Fitting a nanobody to Acinetobacter baumannii phosphoribosylanthranilate isomerase

Covering a greasy surface also means taking water away from the polar groups scattered across it. That was the problem at this site on phosphoribosylanthranilate isomerase from Acinetobacter baumannii, where hydrophobic side chains from strands, helix and loops lay among charged residues and backbone groups in need of hydrogen bonds. Every complex described here was modeled, and every binding outcome was a prediction rather than a measurement.

The target sequence was: VAAGADAIGFVFFPPSPRHVTVEQAQELAQVIPPYVQMVGLFVNASATEIQDVLDCVPLDVLQLHGDETPEQCQEIARHCKRRWYK

The starting binder, a nanobody, was: QVQLVESGGGSVQAGGSLRLSCAASGSLSDFQVLGWFRQAPGKEREGVAALITASGSAYYANSVKGRFTVSLDNAKNTVYLQMNSLKPEDTALYYCAAYSGFDPSSSPPKNSIYWGQGTQVTVSA

Modelled complex:
Amino acid sequence: VAAGADAIGFVFFPPSPRHVTVEQAQELAQVIPPYVQMVGLFVNASATEIQDVLDCVPLDVLQLHGDETPEQCQEIARHCKRRWYK
Amino acid sequence: QVQLVESGGGSVQAGGSLRLSCAASGSLSDFQVLGWFRQAPGKEREGVAALITASGSAYYANSVKGRFTVSLDNAKNTVYLQMNSLKPEDTALYYCAAYSGFDPSSSPPKNSIYWGQGTQVTVSA
């Protein structure tokens, strides 16, 4: 089994009836080793909201899938110290 | 909507084996992660094992490594947890879970975790 080939994505978008809570993501992450990439998807979340998730879930990359401008995405990435993509 | 049903729990003496099954109403291979969790009385639920469906990679909590094996039988649409060399500390309510992953092309983006009702495992000294 190739380590580092796996990635898991989590959606932190509360308005969705199918969104994942921080607690649910934490539970799943308990059995996933740190070399598996964890991507968090956010829609128009503030840097503070994203950081609150990061304090609980070891996300490696942020997917900023809302109406965030490039400048907003860069500020979020700087604040949270994570790479990002749309 | 996917429903998950666990079975195979029961009582066993220490050193024994049990195989838990989790059958689903929808295709389990469509989920990103299939997992087993457990909750002992008075404790928080903890992760036991996870299977990444795309690669077939399996991961385990340190407390069960070498004793438990997670697997998926696509033909039976069932995920299993083989539990060997059971210890009294393995006593818990065991849940299967299926995590759908996300689809960034959907609007809005979606994911969800589905849980079963749990099956009791009791290990006597």
């Amino acid at each position: 089994v190739a380590a580092g080939a796996d990635a898991i994505g989590f959606v932190f978008f509360p308005p969705s009836p199918r969104h994942v809570t921080v607690e649910q993501a934490q539970e799943l992450a308990q059995v996933i080793p740190p070399y598996v990439q964890m991507v968090g998807l956010f829609v128009n979340a503030s840097a503070t909201e994203i950081q609150d998730v990061l304090d609980c879930v070891p996300l490696d990359v942020l997917q900023l899938h809302g109406d965030e401008t490039p400048e907003q995405c860069q500020e979020i990435a700087r604040h949270c110290k994570r790479r990002w993509y749309k | 909507q996917v429903q998950l049903v666990e079975s195979g729990g029961g009582s066993v003496q220490a050193g024994g084996s049990l195989r838990l099954s989790c059958a689903a109403s929808g295709s389990l291979s469509d989920f990103q992660v299939l997992g087993w969790f457990r909750q002992a009385p008075g404790k928080e639920r903890e992760g036991v094992a996870a299977l990444i469906t795309a690669s077939g990679s399996a991961y385990y909590a340190n407390s069960v490594k070498g004793r438990f094996t997670v697997s998926l039988d696509n033909a039976k649409n069932t995920v299993y947890l083989q539990m060997n060399s059971l210890k009294p500390e393995d006593t818990a309510l065991y849940y299967c879970a299926a995590y759908s992953g996300f689809d960034p092309s959907s609007s809005p983006p979606k994911n969800s975790i589905y849980w079963g009702q749990g099956t009791q495992v009791t290990v006597s000294a």

Residues were numbered sequentially along each chain, not by an antibody scheme. Each variant was made from, and compared with, the best design so far, called the incumbent.

1. V33L, in the binder's CDR1, was predicted to be helpful. Valine had rested against target I8 and L28, and leucine kept both while extending to V31. Binder F37 and Y59 also reached V31, and Y59 gained a hydrogen bond to the target's Q30 backbone. Fuller hydrophobic packing probably outweighed the hydrogen bonds lost to target D6 and G9. This variant became the incumbent.

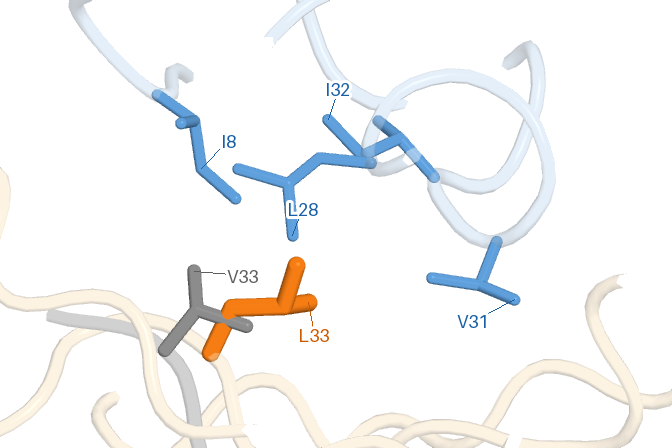
V33L is shown with the old side chain in gray, the new one in orange, and target I8, L28, V31 and I32 in blue. Dashes in these pictures mark polar contacts in a single prediction; the text goes by what most predictions agree on, which may be fewer bonds.

2. Combining I52P in CDR2 with N111I in CDR3 was predicted to be very harmful. Binder I52 had contacted target I8, P33 and V36, while N111 had hydrogen-bonded to the target backbone at V11 and R18. No reliable arrangement of the complex emerged. Proline can distort a strand and isoleucine lacks asparagine's amide, so either could have been responsible.

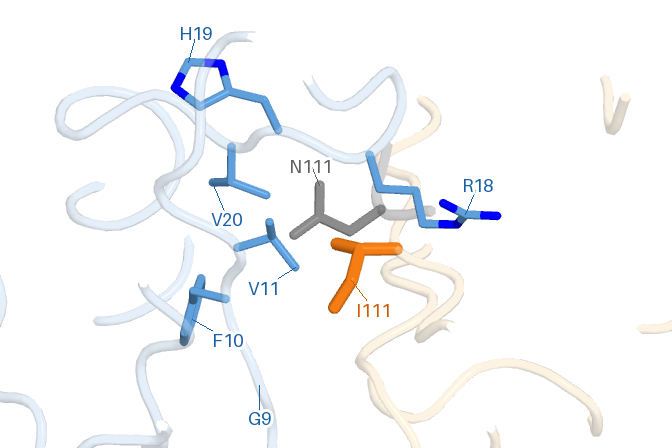
N111I is shown among target G9, F10, V11, R18, H19 and V20.

3. For Y59V, in CDR2, the predicted effect was harmful. Tyrosine had lain across target Q30, V31 and P33 and hydrogen-bonded to the Q30 backbone. Valine retained V31 and P33 but lost Q30 entirely, presumably being too short to span the patch.

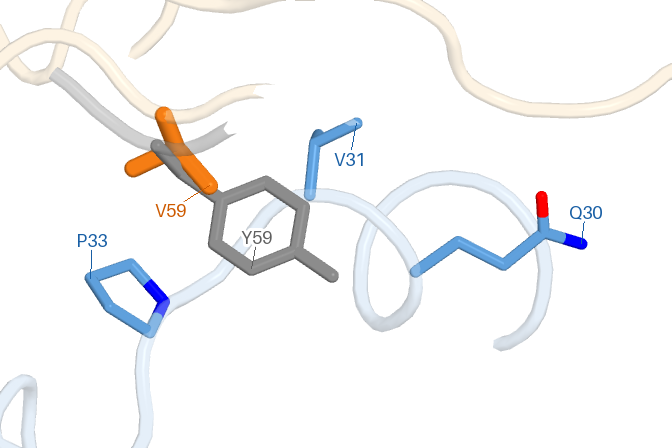
Y59V appears beside target Q30, V31 and P33.

4. Y59D together with F102G in CDR3 was predicted to be harmful. Aspartate kept only target P33, and glycine merely grazed target G9 and V11, where phenylalanine had covered V11 and L41. Both mutations removed an aromatic ring, and this variant could not separate their costs.

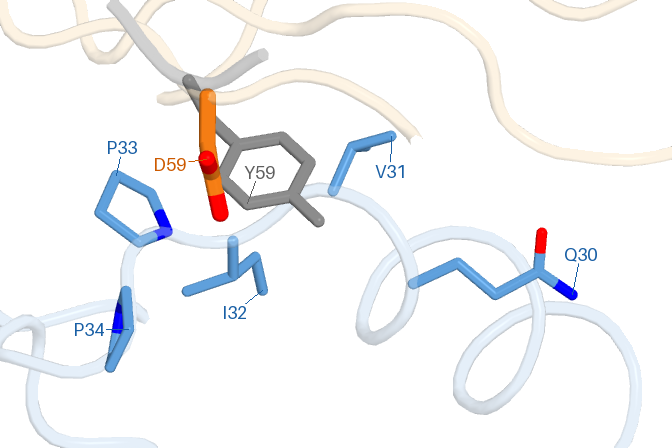
Y59D is drawn with target residues Q30 through P34.

5. Y59L was predicted to be very harmful. Leucine lay against target V31, I32 and P33 but gave up the packing and hydrogen bond at Q30. Hydrophobicity alone was apparently no substitute for tyrosine, although the contacts did not explain why the penalty exceeded valine's.

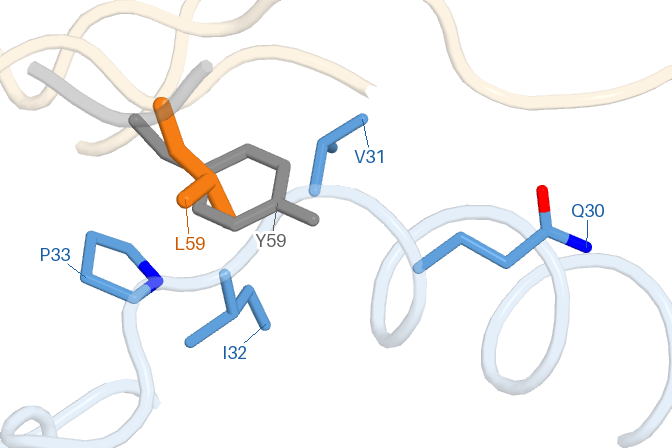
Y59L is shown against target Q30, V31, I32 and P33.

6. The CDR3 mutations Y99H and I113W were together predicted to be very harmful. Binder Y99 had nestled among target I8, F10, V20 and L28, with a hydrogen bond to the G9 backbone, and binder I113 had also touched L28. The variant could not be placed with confidence. A more polar ring at 99, crowding at 113, or both might have disrupted this hydrophobic cluster.

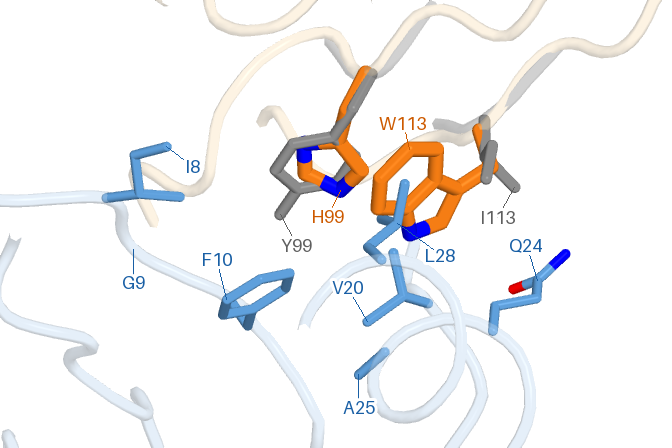
Y99H and I113W are laid onto the earlier design's pose, near target I8, F10, V20, Q24 and L28.

7. P104I with I113K, also in CDR3, came out as very harmful in the prediction. Proline had contacted target V39 and isoleucine target L28, but the new complex was too uncertain to interpret. Losing proline may have loosened the loop, or lysine may have brought a charge against a nonpolar surface.

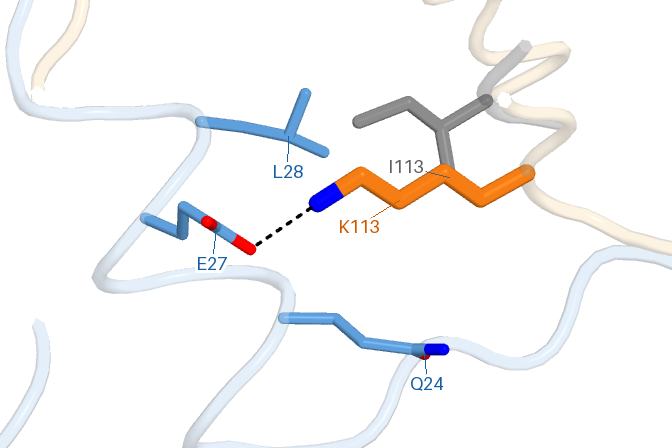
I113K appears near target Q24, E27 and L28.

8. Y59D on its own was predicted to be harmful. Aspartate again held only target P33, abandoning Q30 and V31, which suggested that a short, charged side chain covered this patch poorly. This mutation was therefore enough to impose a penalty, while the effect of F102G remained unresolved.

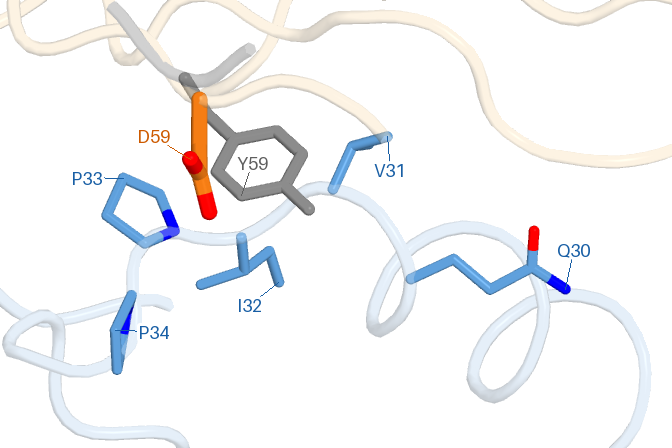
Y59D is shown alongside target Q30, V31, I32, P33 and P34.

9. The prediction for Y99W was that it would be very harmful. Tyrosine had fitted among target I8, F10, V20 and L28, whereas tryptophan yielded no trustworthy placement of the binder. The larger ring may have overfilled the space, though no dependable contacts were available to confirm this.

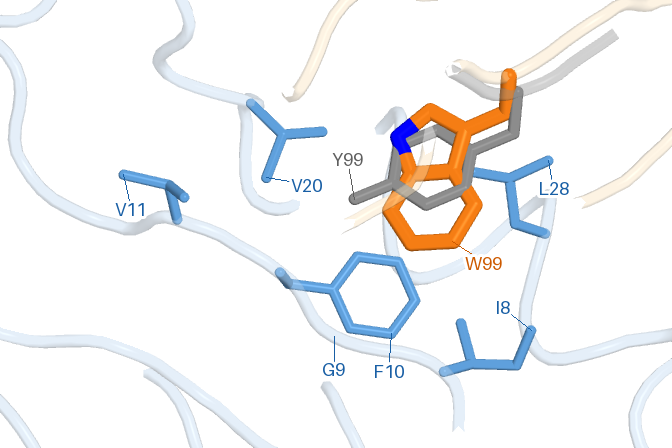
Y99W is drawn among target I8, G9, F10, V11, V20 and L28.

10. Y99L with F102I was predicted to be helpful. Leucine kept target F10 and L28 but gave up I8, V20 and the hydrogen bond to G9. Isoleucine kept target V11 and exchanged L41 for G9. Meanwhile, binder Q32 recovered its bond to the G9 backbone, and binder P109 settled against target L41 and H65. The smaller side chains may have let the loops seat better, but neither could be credited alone. Both were carried forward.

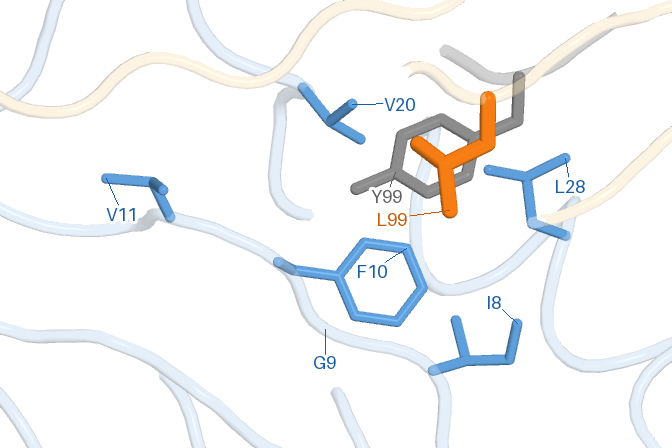
Y99L is shown with target I8, G9, F10, V11, V20 and L28.

11. A50G in CDR2 and G101R in CDR3 were jointly predicted to be helpful. Alanine had pressed on target V31, which glycine only brushed, and binder position 101 made no lasting target contact before or after. Elsewhere, binder S57 gained a hydrogen bond to target Y35, while binder Y59 reached target I32 but lost its bond to Q30. These shifts offered no clear explanation. Both mutations joined the incumbent.

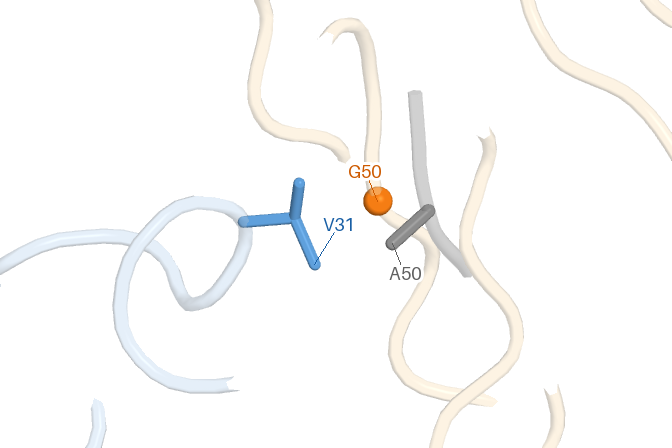
A50G appears next to target V31.

12. S100P, in CDR3, was predicted to be harmless, leaving the design about level. Neither serine nor proline steadily touched the target, which probably accounted for the tolerance, although binder N111 rearranged its contacts. The incumbent stayed as it was.

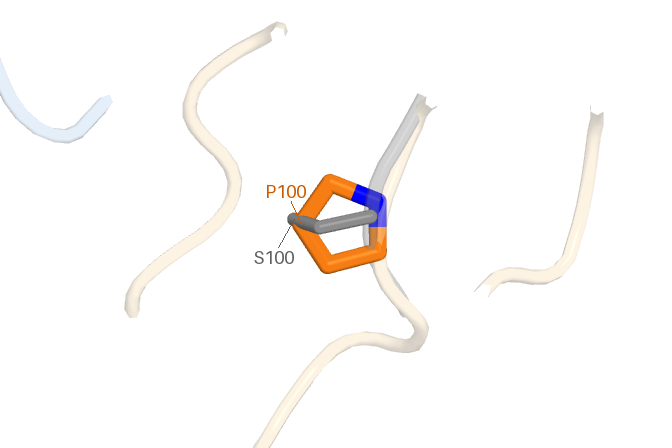
S100P is shown with no target residue close enough to be drawn.

13. Pairing L33Y with N111G was predicted to be very harmful. Tyrosine kept target L28 and traded I32 for V31. Glycine lost asparagine's hydrogen bonds to the target backbone at G9 and V11, and binder P109 lost its bond to target H19. The cost could have come from a less firmly anchored CDR3, from extra bulk in CDR1, or from both.

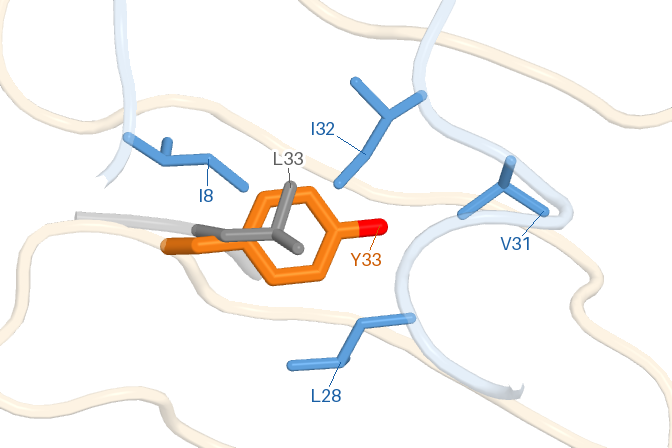
L33Y is drawn beside target I8, L28, V31 and I32.

14. S55W in CDR2 with P109G in CDR3 had a harmful predicted effect. Tryptophan, like serine, hydrogen-bonded to target D6, though binder I52 lost touch with target V36. Glycine only skimmed target V11, giving up proline's packing against L41 and H65 and its backbone bond to H19. Those losses made P109G the likelier cause, but it was not tested alone.

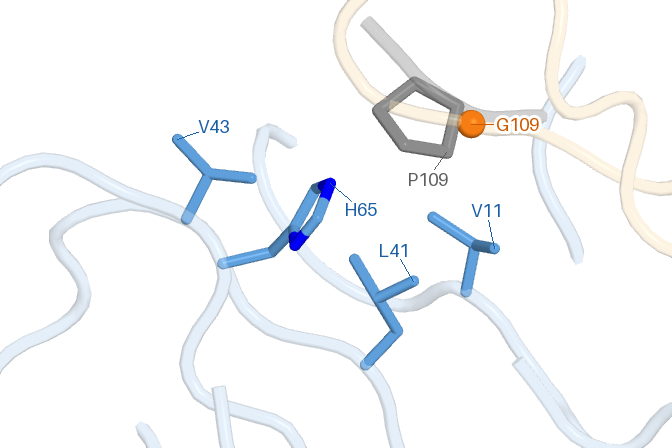
P109G is shown near target V11, L41, V43 and H65.

15. P109L was predicted to be helpful. Leucine let go of target H65 but kept L41, and its backbone now bonded to R18 as well as H19. Binder P104 picked up H65 through a backbone hydrogen bond, and binder I102 reached target F10. Unlike proline, leucine has a backbone NH, and unlike glycine, it has a side chain to bury, a combination that plausibly suited this spot. The variant became the incumbent.

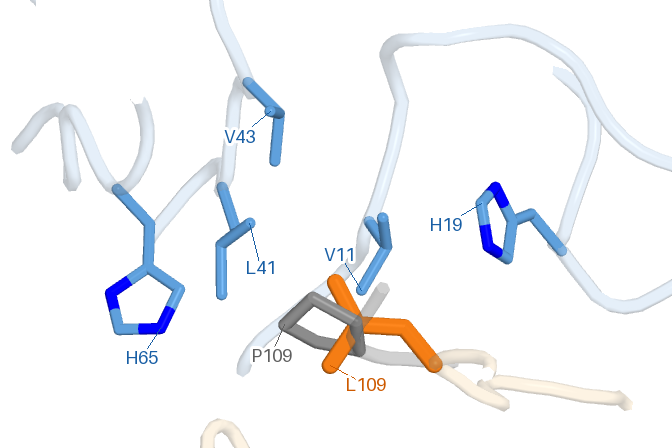
P109L appears among target V11, H19, L41, V43 and H65.

16. S57F, in CDR2, was predicted to be harmless but brought no real gain. Serine had hydrogen-bonded to target D6 and Y35, and phenylalanine leaned against the same residues without those bonds. Added packing may have roughly repaid the lost polar interactions. The mutation was not kept.

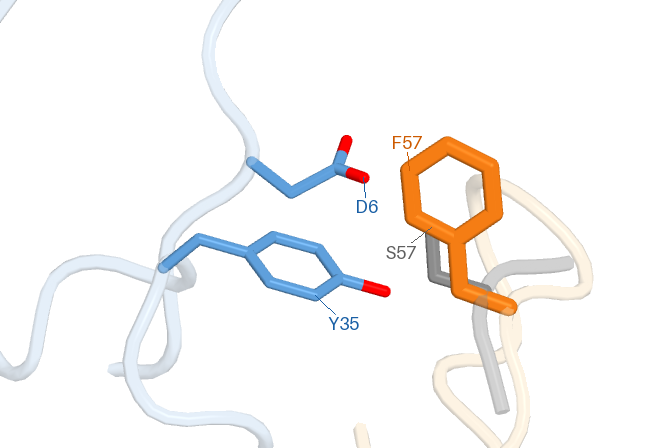
S57F is drawn with target D6 and Y35.

17. Y59R was predicted to be harmful. Tyrosine by now covered target Q30 through P34. Arginine kept all but P34 and added hydrogen bonds to the target backbone at A29, Q30 and I32. However, binder S57 stopped packing against target Y35, and the CDR3 contacts from I102 to target F10 and from P104 to target H65 disappeared. The new bonds apparently could not pay for those losses and for confining a flexible, charged side chain.

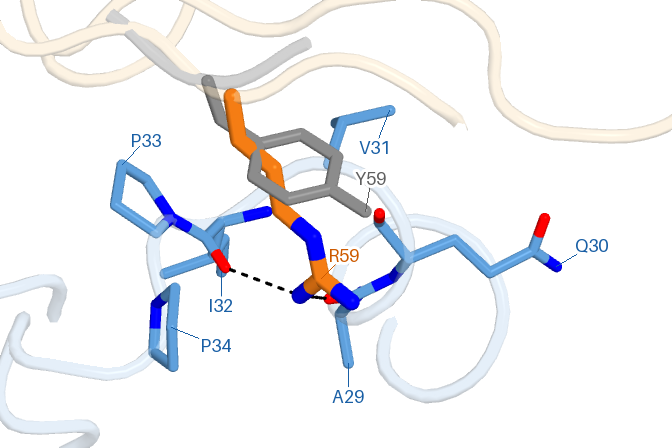
Y59R is shown along target residues A29 through P34.

The best design overall was variant 15, which carried V33L, A50G, Y99L, G101R, F102I and P109L. It was predicted to be far better than the start, and its interface was modeled with confidence.

Its sequence was: QVQLVESGGGSVQAGGSLRLSCAASGSLSDFQLLGWFRQAPGKEREGVAGLITASGSAYYANSVKGRFTVSLDNAKNTVYLQMNSLKPEDTALYYCAALSRIDPSSSPLKNSIYWGQGTQVTVSA

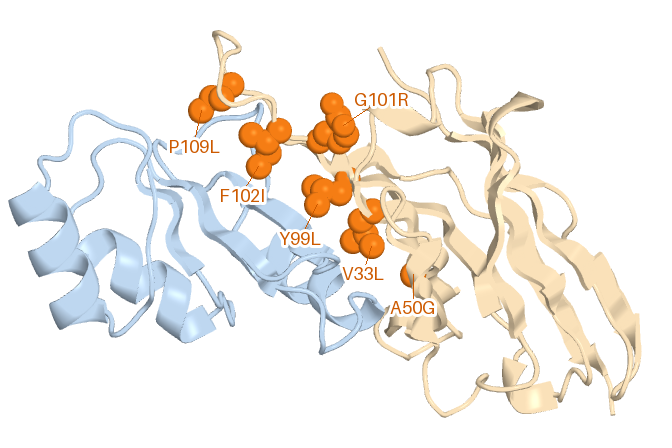
The final complex is shown with the target in pale blue, the binder in pale orange, and the side chains that differ from the start as orange spheres.

Against the target's hydrophobic center, around F10, V11, L28 and L41, the predictions favored medium-sized aliphatic side chains: leucine at binder positions 33, 99 and 109, and isoleucine at 102 and 113. The gains at 33 and 109 were isolated, whereas 99 and 102 improved only as a pair, as did G50 and R101. Binder position 59 favored tyrosine over every replacement tried, probably for its broad, rigid ring.

Around that center, the favored design retained polar partners for the target. Binder Q32 and N111 bonded to the target backbone, binder S55 and S57 met target D6, and framework R45 formed a salt bridge with target E27, though Q32 and R45 were never varied.

The predictions argued against replacing binder Y59 or enlarging position 99 to tryptophan. Less directly, through paired mutations, they disfavored removing the amide at 111, putting glycine at 109, or placing bulk or charge at 113. Overall, they favored snug nonpolar packing with the target's backbone hydrogen bonds satisfied, and extra size or extra hydrogen bonds alone were not enough.